# Design review: a nanobody against a Pseudomonas AMP-binding enzyme

The surface under the binder has three parts. P55 and I56 lead into a helix containing I57, G58, E59 and E62. A strand runs from A76 to L80, with R79 among more nonpolar neighbors. Loops around P97 to E102 complete the patch. The target is an AMP-binding enzyme from Pseudomonas, possibly only one domain of it; this family typically uses ATP to activate carboxylic acids.

Target sequence: GRADQQVKLRGFRIELGEIEARLGECPGVRDAAVIVREDAPGDKRLVAYFTGQVPIIGELHERLQGVLPDYMLPSAYVRLDALPLTANGKLDRRALPQPGSEALVSRAFEAPQGEI

Starting nanobody sequence: DVQLVESGGGLVQAGGSLRLSCAASGFTFSDSNMYWGRQAPGKGREWVSGITSDGSNTAYASSVKGRFTISRDNAKNTLYLQMNNLKPEDTALYYCVKEDTTYYEPGKYEVIRFYWGQGTQVTVSS

This is the structural model for those sequences.
């Protein structure tokens, strides 16, 4: 991957492009992008964005588990109709939606989830 | 409140069978894709099997394919895992897992996360 797609998360060096490539190999996935988000201070998480028809999302996760170490696995998956693009037709990573950023729409709290 | 209550675990000899159940409440069960996951001693959690909300599609981890069968009964809000030809490496805490999907700007995007239950222990002796 390119150096600008490499991040350090919880002491691990992570090539985002490798995660993206593995997602792109999954049946039903058209496009994929992975970023680290810090939507709350100090809380950095891997988030996978994808397009395409994937009827069972857990299959994406299983396929990544087979080829990536646990620390490279996304904590959330976001399905989009299309990845956002800049005027030049390149992926606009800054336009990727925040998981849970629509709290005003839903007002939902995250259900209690174990430490995973 | 979402509740996932697993049952049916126990001690079984290698080659044996068990049927796990998950009673679900606090959400519309028939609208959710559901999964089984597991965690063996000293290992991370792993995905085992998944089933779509209407039961039309199923998928399995390669390690269990052909031996385990996921099913659901939407009238009873219950998820099942039939486990046949069990092996010692199947020893784990087995979790019922709900897909937790939030829809934003209707039809535009969705965020998918997983909610794990408390688990039921399966121990396979050699």
């Amino acid at each position: 991957g390119r150096a600008d797609q490499q991040v350090k998360l919880r002491g691990f060096r992570i090539e985002l492009g490798e995660i993206e490539a593995r997602l792109g190999e999954c049946p039903g996935v058209r496009d994929a992008a992975v970023i680290v988000r810090e939507d709350a201070p100090g809380d950095k998480r891997l988030v996978a964005y994808f397009t395409g028809q994937v009827p069972i999302i857990g299959e994406l996760h299983e396929r990544l588990q087979g080829v990536l170490p646990d620390y490279m696995l996304p904590s959330a998956y976001v399905r989009l109709d299309a990845l956002p693009l800049t005027a030049n037709g390149k992926l606009d990573r800054r336009a990727l939606p925040q998981p849970g950023s629509e709290a005003l729409v839903s007002r939902a709290f995250e259900a209690p989830q174990g430490e995973i | 409140d979402v509740q996932l209550v697993e049952s049916g675990g126990g001690l079984v000899q290698a080659g044996g069978s068990l049927r796990l159940s998950c009673a679900a409440s606090g959400f519309t069960f028939s609208d959710s894709n559901m999964y089984w996951g597991r965690q063996a001693p000293g290992k991370g959690r792993e995905w085992v099997s998944g089933i779509t909300s209407d039961g039309s599609n199923t998928a399995y981890a390669s390690s269990v394919k052909g031996r385990f069968t996921i099913s659901r009964d939407n009238a009873k809000n219950t998820l099942y895992l039939q486990m046949n030809n069990l092996k010692p490496e199947d020893t784990a805490l087995y979790y019922c897992v709900k897909e937790d999907t939030t829809y934003y700007e209707p039809g535009k995007y969705e965020v998918i996360r997983f909610y794990w239950g408390q688990g039921t222990q399966v121990t396979v002796s050699s």

Both chains are numbered sequentially, so the nanobody positions do not follow a standard antibody scheme. In the starting model, CDR1 and CDR2 faced the P55 to G58 region, while CDR3 lay along the strand and nearby loops. The structures are computed models, and every verdict on binding is also a calculation, drawn from how a structure prediction model judged the interface; nothing here was measured. Each round altered the parent sequence, meaning the best design up to that point.

## 1. Y109F and R113L

If the parent sequence carried Y109F and R113L, it was predicted to bind the target about as strongly. The parent was kept. In CDR3, Y109 had packed against target V78, L80 and P97, while R113 sat near target R45, a like charge. The model gave no dependable placement for either replacement. Phenylalanine kept the aromatic ring, which may be why little changed.

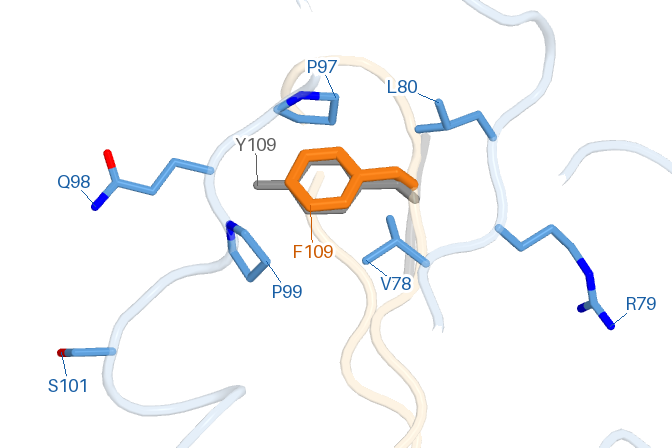
Close-up of Y109F near target V78, L80 and P97, with the old side chain gray, the new one orange and the target's residues blue. Only one of the repeated predictions is pictured each time, with dashes for its possible hydrogen bonds; the text follows the consensus of the predictions, so the two can differ.

## 2. T52R and Y104F

It seems that T52R and Y104F, placed together in the parent sequence, were unfavorable to predicted binding. The parent stayed. T52 in CDR2 had packed on target P55 and I56, and Y104 in CDR3 on target G100 and E102. Neither new contact could be read reliably. A long, charged arginine was probably a poor substitute for a small threonine beside nonpolar P55 and I56, though the pair was not separated.

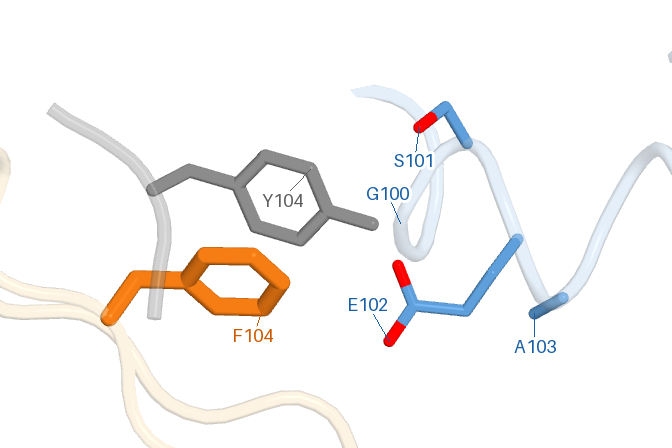
Close-up of Y104F with target G100, S101, E102 and A103.

## 3. Y35L and I112L

Y35L and I112L, compared with the parent sequence, produced looser predicted binding, and were not carried forward. In CDR1, Y35 had packed on target I56 and G58, and its side chain had hydrogen-bonded to the backbone of I57 and G58. I112 in CDR3 had packed on target F50, I57 and Y77, with a backbone-to-backbone bond to Y77. The new contacts were unresolved. Leucine could not replace the tyrosine's hydrogen bonds, a possible cost, but the round could not assign blame.

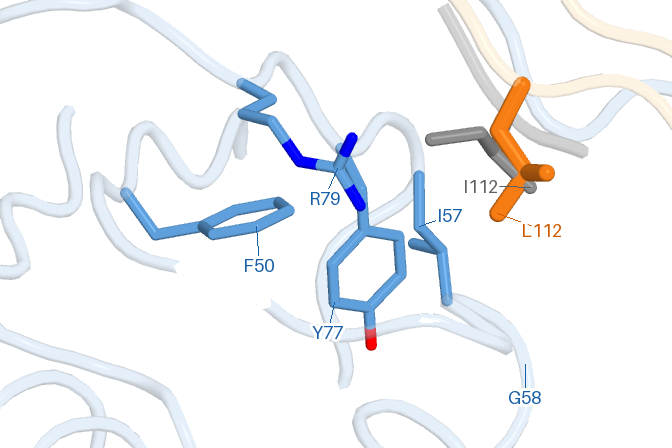
Close-up of I112L with target F50, I57, G58 and Y77.

## 4. Y35F, E110D, I112L and Y115N

The binder with Y35F, E110D, I112L and Y115N underperformed the parent sequence in predicted binding, so the parent remained. Y35 and I112 had the contacts described in round 3. In CDR3, E110 had paired with target R79 through both a salt bridge and backbone hydrogen bonding; Y115 had no steady target contact. The variant's own contacts were too uncertain to interpret. Aspartate kept the negative charge on a shorter side chain, which may have weakened its reach to R79.

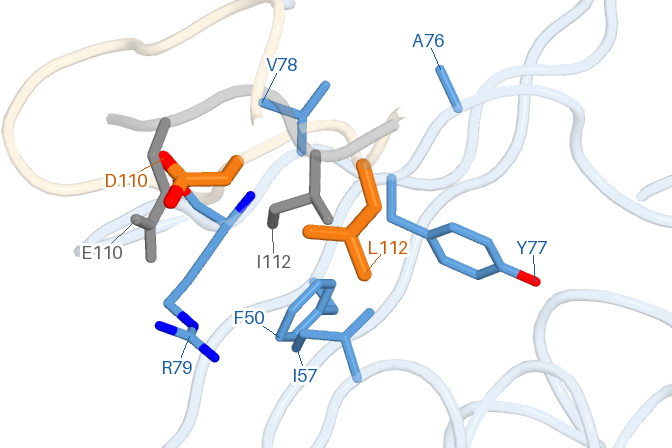
Close-up of I112L and E110D laid onto the earlier design's pose, with target F50, I57, Y77 and R79.

## 5. Y35N and I112V

This round evaluated Y35N and I112V. The resulting binder was predicted to bind more strongly than the parent sequence and became the new parent. Yet N35 only grazed target I56, losing the tyrosine's packing and hydrogen bonds. V112 still packed on target I57 but lost F50, Y77 and the backbone bond to Y77. The pose shifted: the binder's framework R45 gave up its backbone bond to target Q65 and packed on target F109. These contacts do not explain the gain.

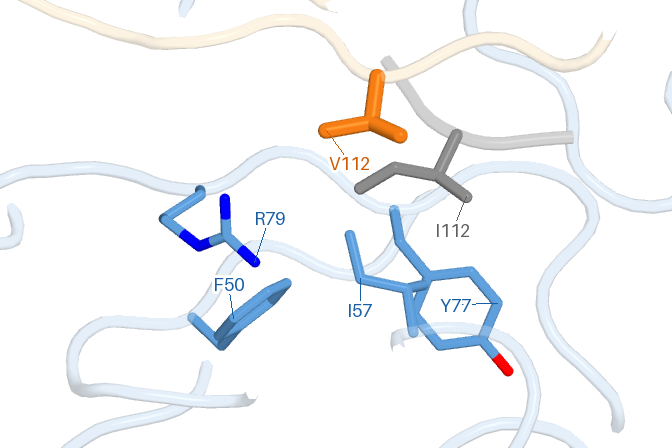
Close-up of I112V with target F50, I57, Y77 and R79.

## 6. N33D and T52R

N33D and T52R together seemed to diminish predicted affinity by a large margin, leaving the parent unchanged. N33 in CDR1 had used its side chain to hydrogen-bond to the backbone of target P55, and T52 had packed on P55 and I56. No trustworthy replacement contacts emerged. The pair put two charged side chains where neutral polar ones had been, which may have suited this spot poorly.

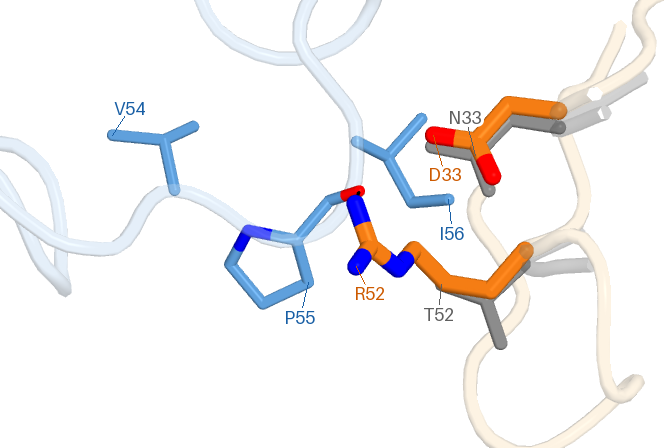
Close-up of T52R and N33D with target V54, P55 and I56.

## 7. N33W and V111M

If the parent sequence was edited by N33W and V111M, it was predicted to bind the target far less strongly. The mutations were dropped. N33 had held the backbone of target P55, while V111 in CDR3 had packed on target P99 and A103. The modelled contacts of W33 and M111 were not reliable. Tryptophan is much bulkier than asparagine and lacks its amide, a plausible liability at position 33; the effect of V111M alone is unknown.

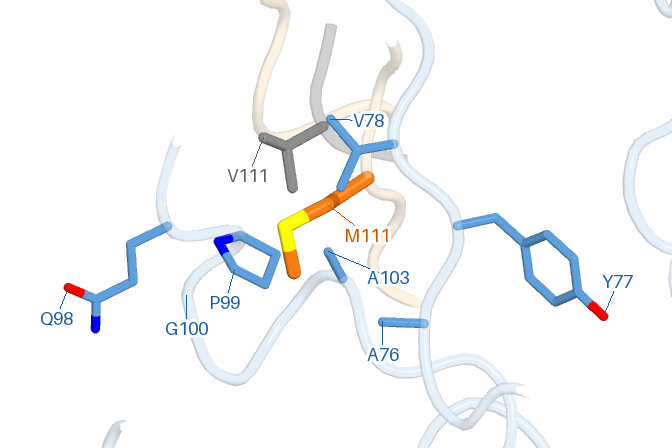
Close-up of V111M laid onto the earlier design's pose, with target Y77, V78, P99 and A103.

## 8. D31S, N57I, Y109F and V112I

It seems that D31S, N57I, Y109F and V112I, placed together in the parent sequence, were favorable to predicted binding. All four were carried forward. F109 kept the tyrosine's packing on target V78, L80 and P97. I112 regained target F50 and Y77, including the backbone bond to Y77, while keeping I57. Binder I57, in CDR2, still packed on target P55; S31, in CDR1, had no steady contact, like D31 before it.

Elsewhere, binder E99 gained packing on target I57 and a side-chain bond to its backbone. The binder's R45 recovered its backbone bond to target Q65, while R45 and W116 left target F109. Isoleucine's nonpolar side chain plausibly suited P55, but no single mutation can claim the gain.

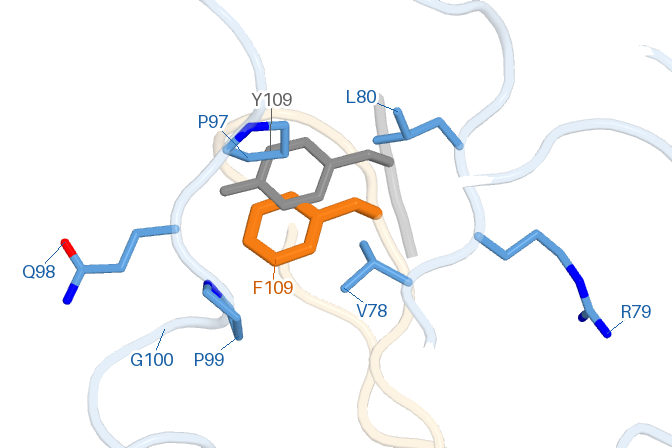
Close-up of Y109F with target V78, L80, P97 and P99.

## 9. F109I and F114T

F109I and F114T, compared with the parent sequence, produced much looser predicted binding. The parent was retained. F109 had packed on target V78, L80 and P97, and F114, also in CDR3, on target I57 and G58. The replacements had no clear modelled placement. Both mutations exchanged an aromatic ring for a smaller side chain, which probably cost nonpolar contact, although their separate effects remain unknown.

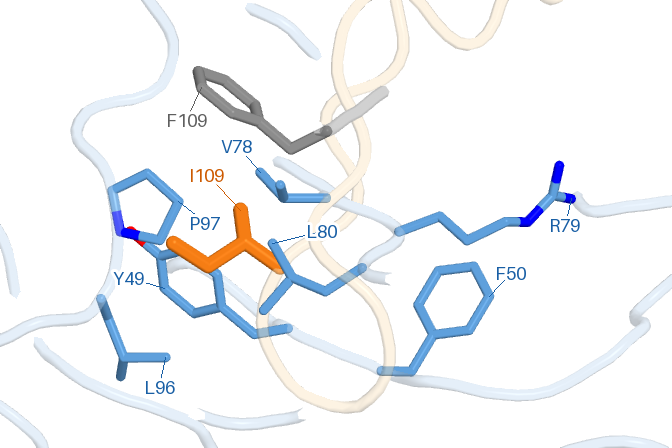
Close-up of F109I laid onto the earlier design's pose, with target V78, L80, L96 and P97.

## 10. N33E and I51L

The binder with N33E and I51L fell far below the parent sequence in predicted binding, so neither was kept. E33 lost the side-chain bond to the backbone of target P55 and only brushed that residue. In CDR2, L51 touched target I56 as lightly as I51 had. Y104 gained a hydrogen bond to target E102, and binder R113 packed there, but T52 lost I56 and F114 lost G58. Replacing a neutral amide with a charged acid may have disrupted the P55 contact.

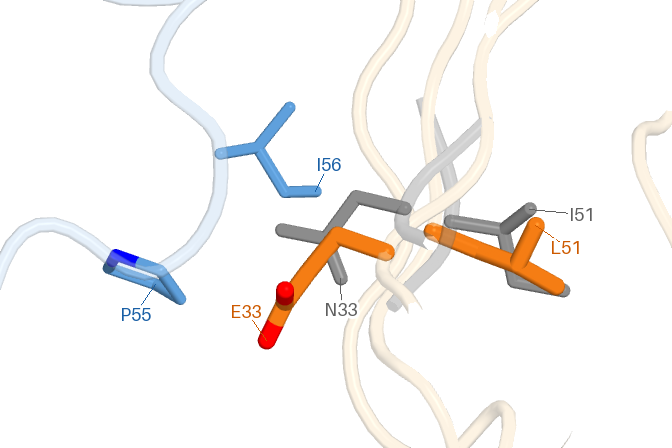
Close-up of N33E and I51L with target P55 and I56.

## 11. T52D, Y104P, V111I and R113E

This round evaluated T52D, Y104P, V111I and R113E. The binder was predicted to bind more weakly than the parent sequence, which was kept. D52 barely met target I56 and lost its packing on P55, while P104 lost Y104's light contact with target G100 and E102. I111 widened its packing from target P99 to include V78 and L104. E113 formed a salt bridge with target R45 and packed on R107. The pose shifted, and I112 lost target F50. Opposite charges favored the new E113 contact, but it did not rescue the combination.

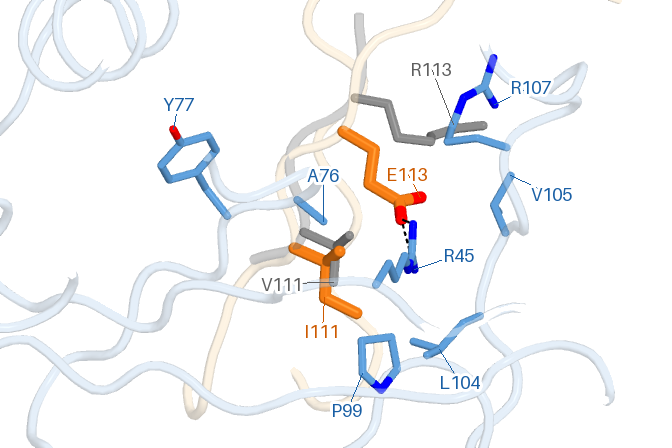
Close-up of R113E and V111I with target R45, P99, L104 and R107.

## 12. F109G and R113K

F109G and R113K seemed to diminish predicted affinity greatly; the parent stayed in place. F109's packing on target V78, L80 and P97 gave way to faint contact between G109 and R79, L80 and D81. K113 packed on target A103, where R113 had made no steady contact. The pose shifted and T52 lost target P55. Glycine has no side chain to replace the aromatic ring, a likely contributor to the loss.

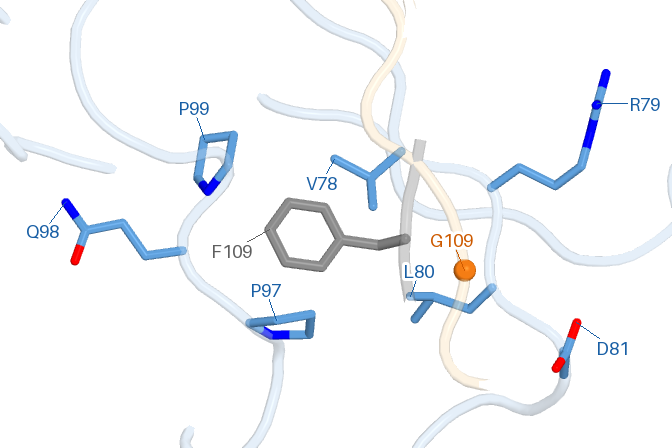
Close-up of F109G with target V78, L80, D81 and P97.

## 13. R113E and Y115K

If the parent sequence was edited by R113E and Y115K, it was predicted to bind the target more strongly. Both mutations entered the new parent. E113 formed a salt bridge with target R45 and packed on A76, whereas R113 had made no steady contact. K115, like Y115, had none. The pose shifted: F114 gained target H61, while I112 lost F50. The opposite charge at position 113 plausibly helped, though Y115K was not tested separately.

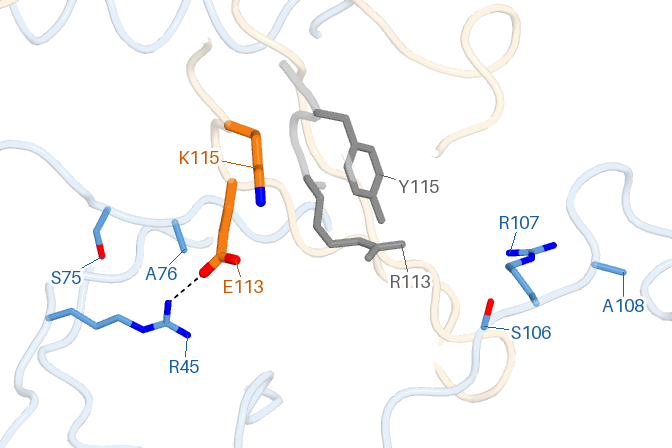
Close-up of R113E and Y115K with target R45, A76 and R107.

## 14. G50H and A59G

It seems that G50H and A59G, placed in the parent sequence, were strongly unfavorable to predicted binding. The parent was kept. In CDR2, H50 packed on target I56, which G50 had only grazed. Framework residue A59 had packed on target E59; G59 instead lightly touched I56. Framework W47 gained I56, and S62 gained hydrogen bonds to target E62. Against that, N33 lost its bond to P55, and T52 lost both P55 and I56. The bulkier histidine may have helped displace these neighbors as the pose shifted.

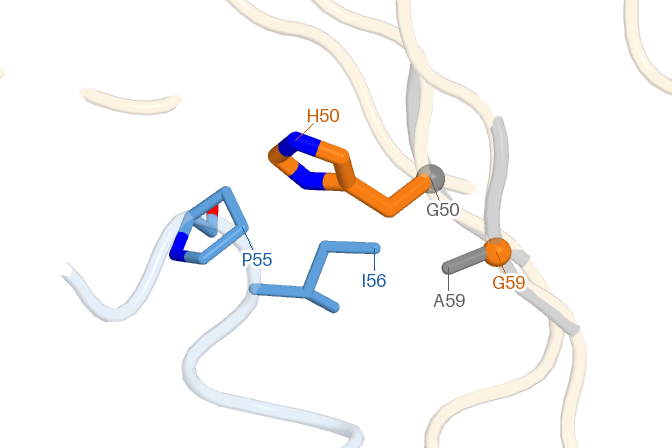
Close-up of G50H and A59G, with the old binder laid onto the new pose, beside target P55 and I56.

## 15. I57N, E99Q, F109Y and E113R

I57N, E99Q, F109Y and E113R, compared with the parent sequence, produced far looser predicted binding and were discarded. N57 lost the packing on target P55 and only skimmed I56. Q99 still packed on target I57 but lost the side-chain bonds to the backbone of I57 and G58. Y109 kept all of F109's packing. R113 lost the salt bridge with target R45, leaving slight contact with A76 and P99. The pose shifted, costing T52 its P55 contact and F114 its H61 contact. Restoring like charge near target R45 was probably unhelpful, but the four effects cannot be separated.

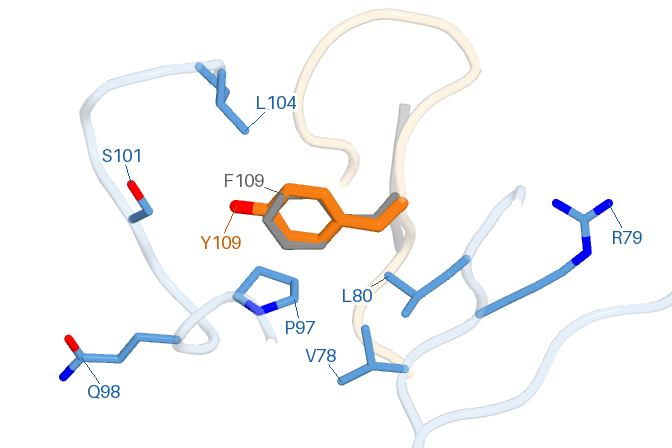
Close-up of F109Y with target V78, L80, P97 and L104.

## 16. A59M and I112L

The binder with A59M and I112L fell far short of the parent sequence in predicted binding, and the parent stood. M59 packed on target P27, P55 and E59, more than A59 had reached. L112, however, lost packing on target I57 and Y77 and the backbone bond to Y77. The binder adopted a different pose. Methionine's larger side chain may have contributed to that change, but its added contacts did not offset the overall loss.

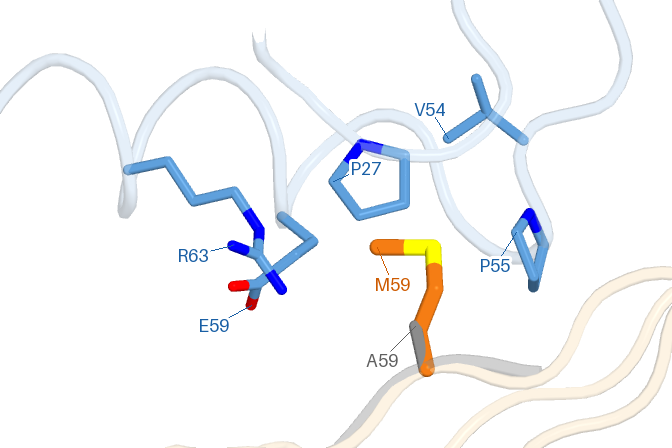
Close-up of A59M, with the old binder laid onto the new pose, beside target P27, P55 and E59.

## 17. N33V, N35Y, E99Q and E105P

This round evaluated N33V, N35Y, E99Q and E105P. The binder was predicted to bind far more weakly than the parent sequence, which remained in place. V33 lost the bond to target P55. Y35 gained packing on target I56 and G58 and a side-chain bond to the backbone of I57. Q99 barely met target I57 and lost the bonds to I57 and G58. Position 105 had no steady contact before or after. F114 also lost G58 and H61 as the pose shifted. Valine's nonpolar side chain could not replace asparagine's hydrogen bond, one plausible part of the loss.

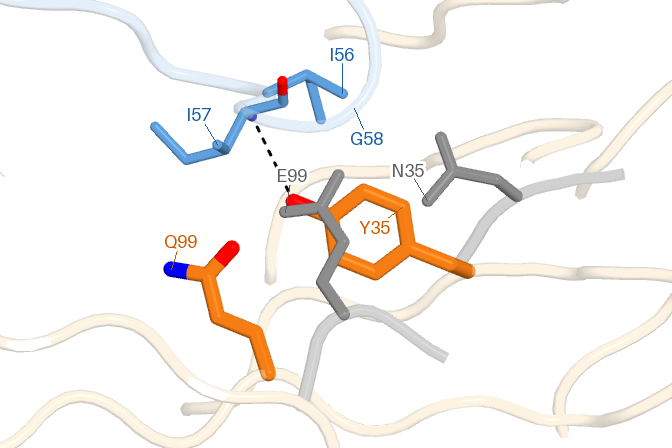
Close-up of N35Y and E99Q with target I56, I57 and G58.

## 18. T102S and Y104G

T102S and Y104G seemed to diminish predicted affinity by a wide margin, so the parent was unchanged. Position 102 in CDR3 made no steady contact in either version. Y104 had packed on target L104; G104 lost that contact. The pose shifted: W47 gained target F109 and I112 gained F50, but E99 lost its bond to G58 and F114 lost its packing there. E113 exchanged its salt bridge with target R45 for a bond to the backbone of A103. Glycine's missing side chain plausibly accounts for the lost L104 contact.

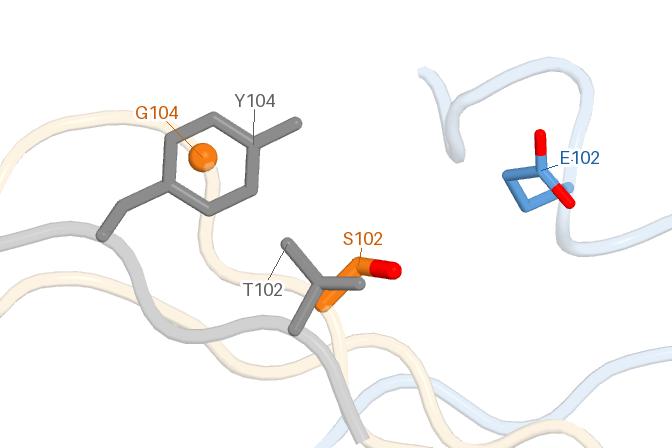
Close-up of Y104G and T102S, with the old binder laid onto the new pose, beside target E102.

## The resulting design

The best design was the round 13 sequence, predicted to bind far more strongly than the starting one. Its modelled interface carried moderate confidence. Relative to the start, it contained D31S, Y35N, N57I, Y109F, R113E and Y115K.

Final nanobody sequence: DVQLVESGGGLVQAGGSLRLSCAASGFTFSSSNMNWGRQAPGKGREWVSGITSDGSITAYASSVKGRFTISRDNAKNTLYLQMNNLKPEDTALYYCVKEDTTYYEPGKFEVIEFKWGQGTQVTVSS

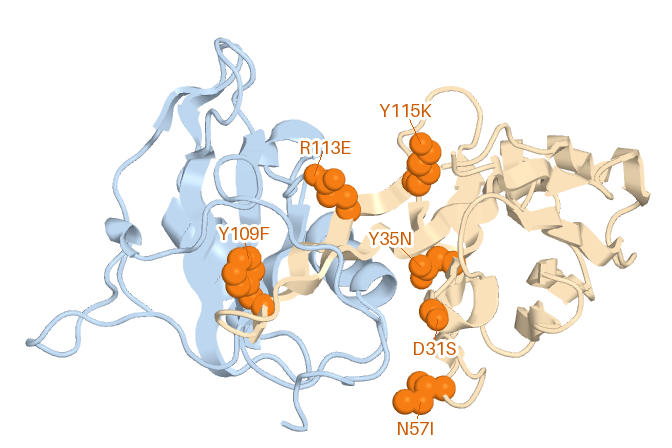
The whole final complex, with the target pale blue, the binder pale orange and the side chains that differ from the start shown as orange spheres.

## What this target wants from a binder

The predictions favor keeping N33 against the backbone of target P55. Aspartate, tryptophan, glutamate and valine there all accompanied large losses, though always with other mutations. Nearby, they favor small, polar T52 over arginine or aspartate, and nonpolar I57 against P55. A59 also merits caution: glycine and methionine both appeared in much weaker predicted designs.

Along the strand, an aromatic residue at 109 suits V78, L80 and P97. Isoleucine and glycine coincided with large losses; the choice between phenylalanine and tyrosine is less settled. Keep E110 opposite R79. At 112, isoleucine is the best-supported choice and leucine fared poorly in every combination, while valine appeared in one improved design. F114 supplies useful aromatic packing, and Y104 is safer kept than replaced by phenylalanine, proline or glycine.

Charge matters at the edges. E99 reaches the backbone of I57 and G58, and both glutamine combinations fared far worse. E113 can pair with target R45, but that contact did not guarantee a better result. Position 35 is a reminder not to count contacts alone: asparagine joined an improvement despite losing several, while returning to tyrosine restored contacts within a much weaker predicted combination. The next useful tests would separate the mutations that have only been judged together.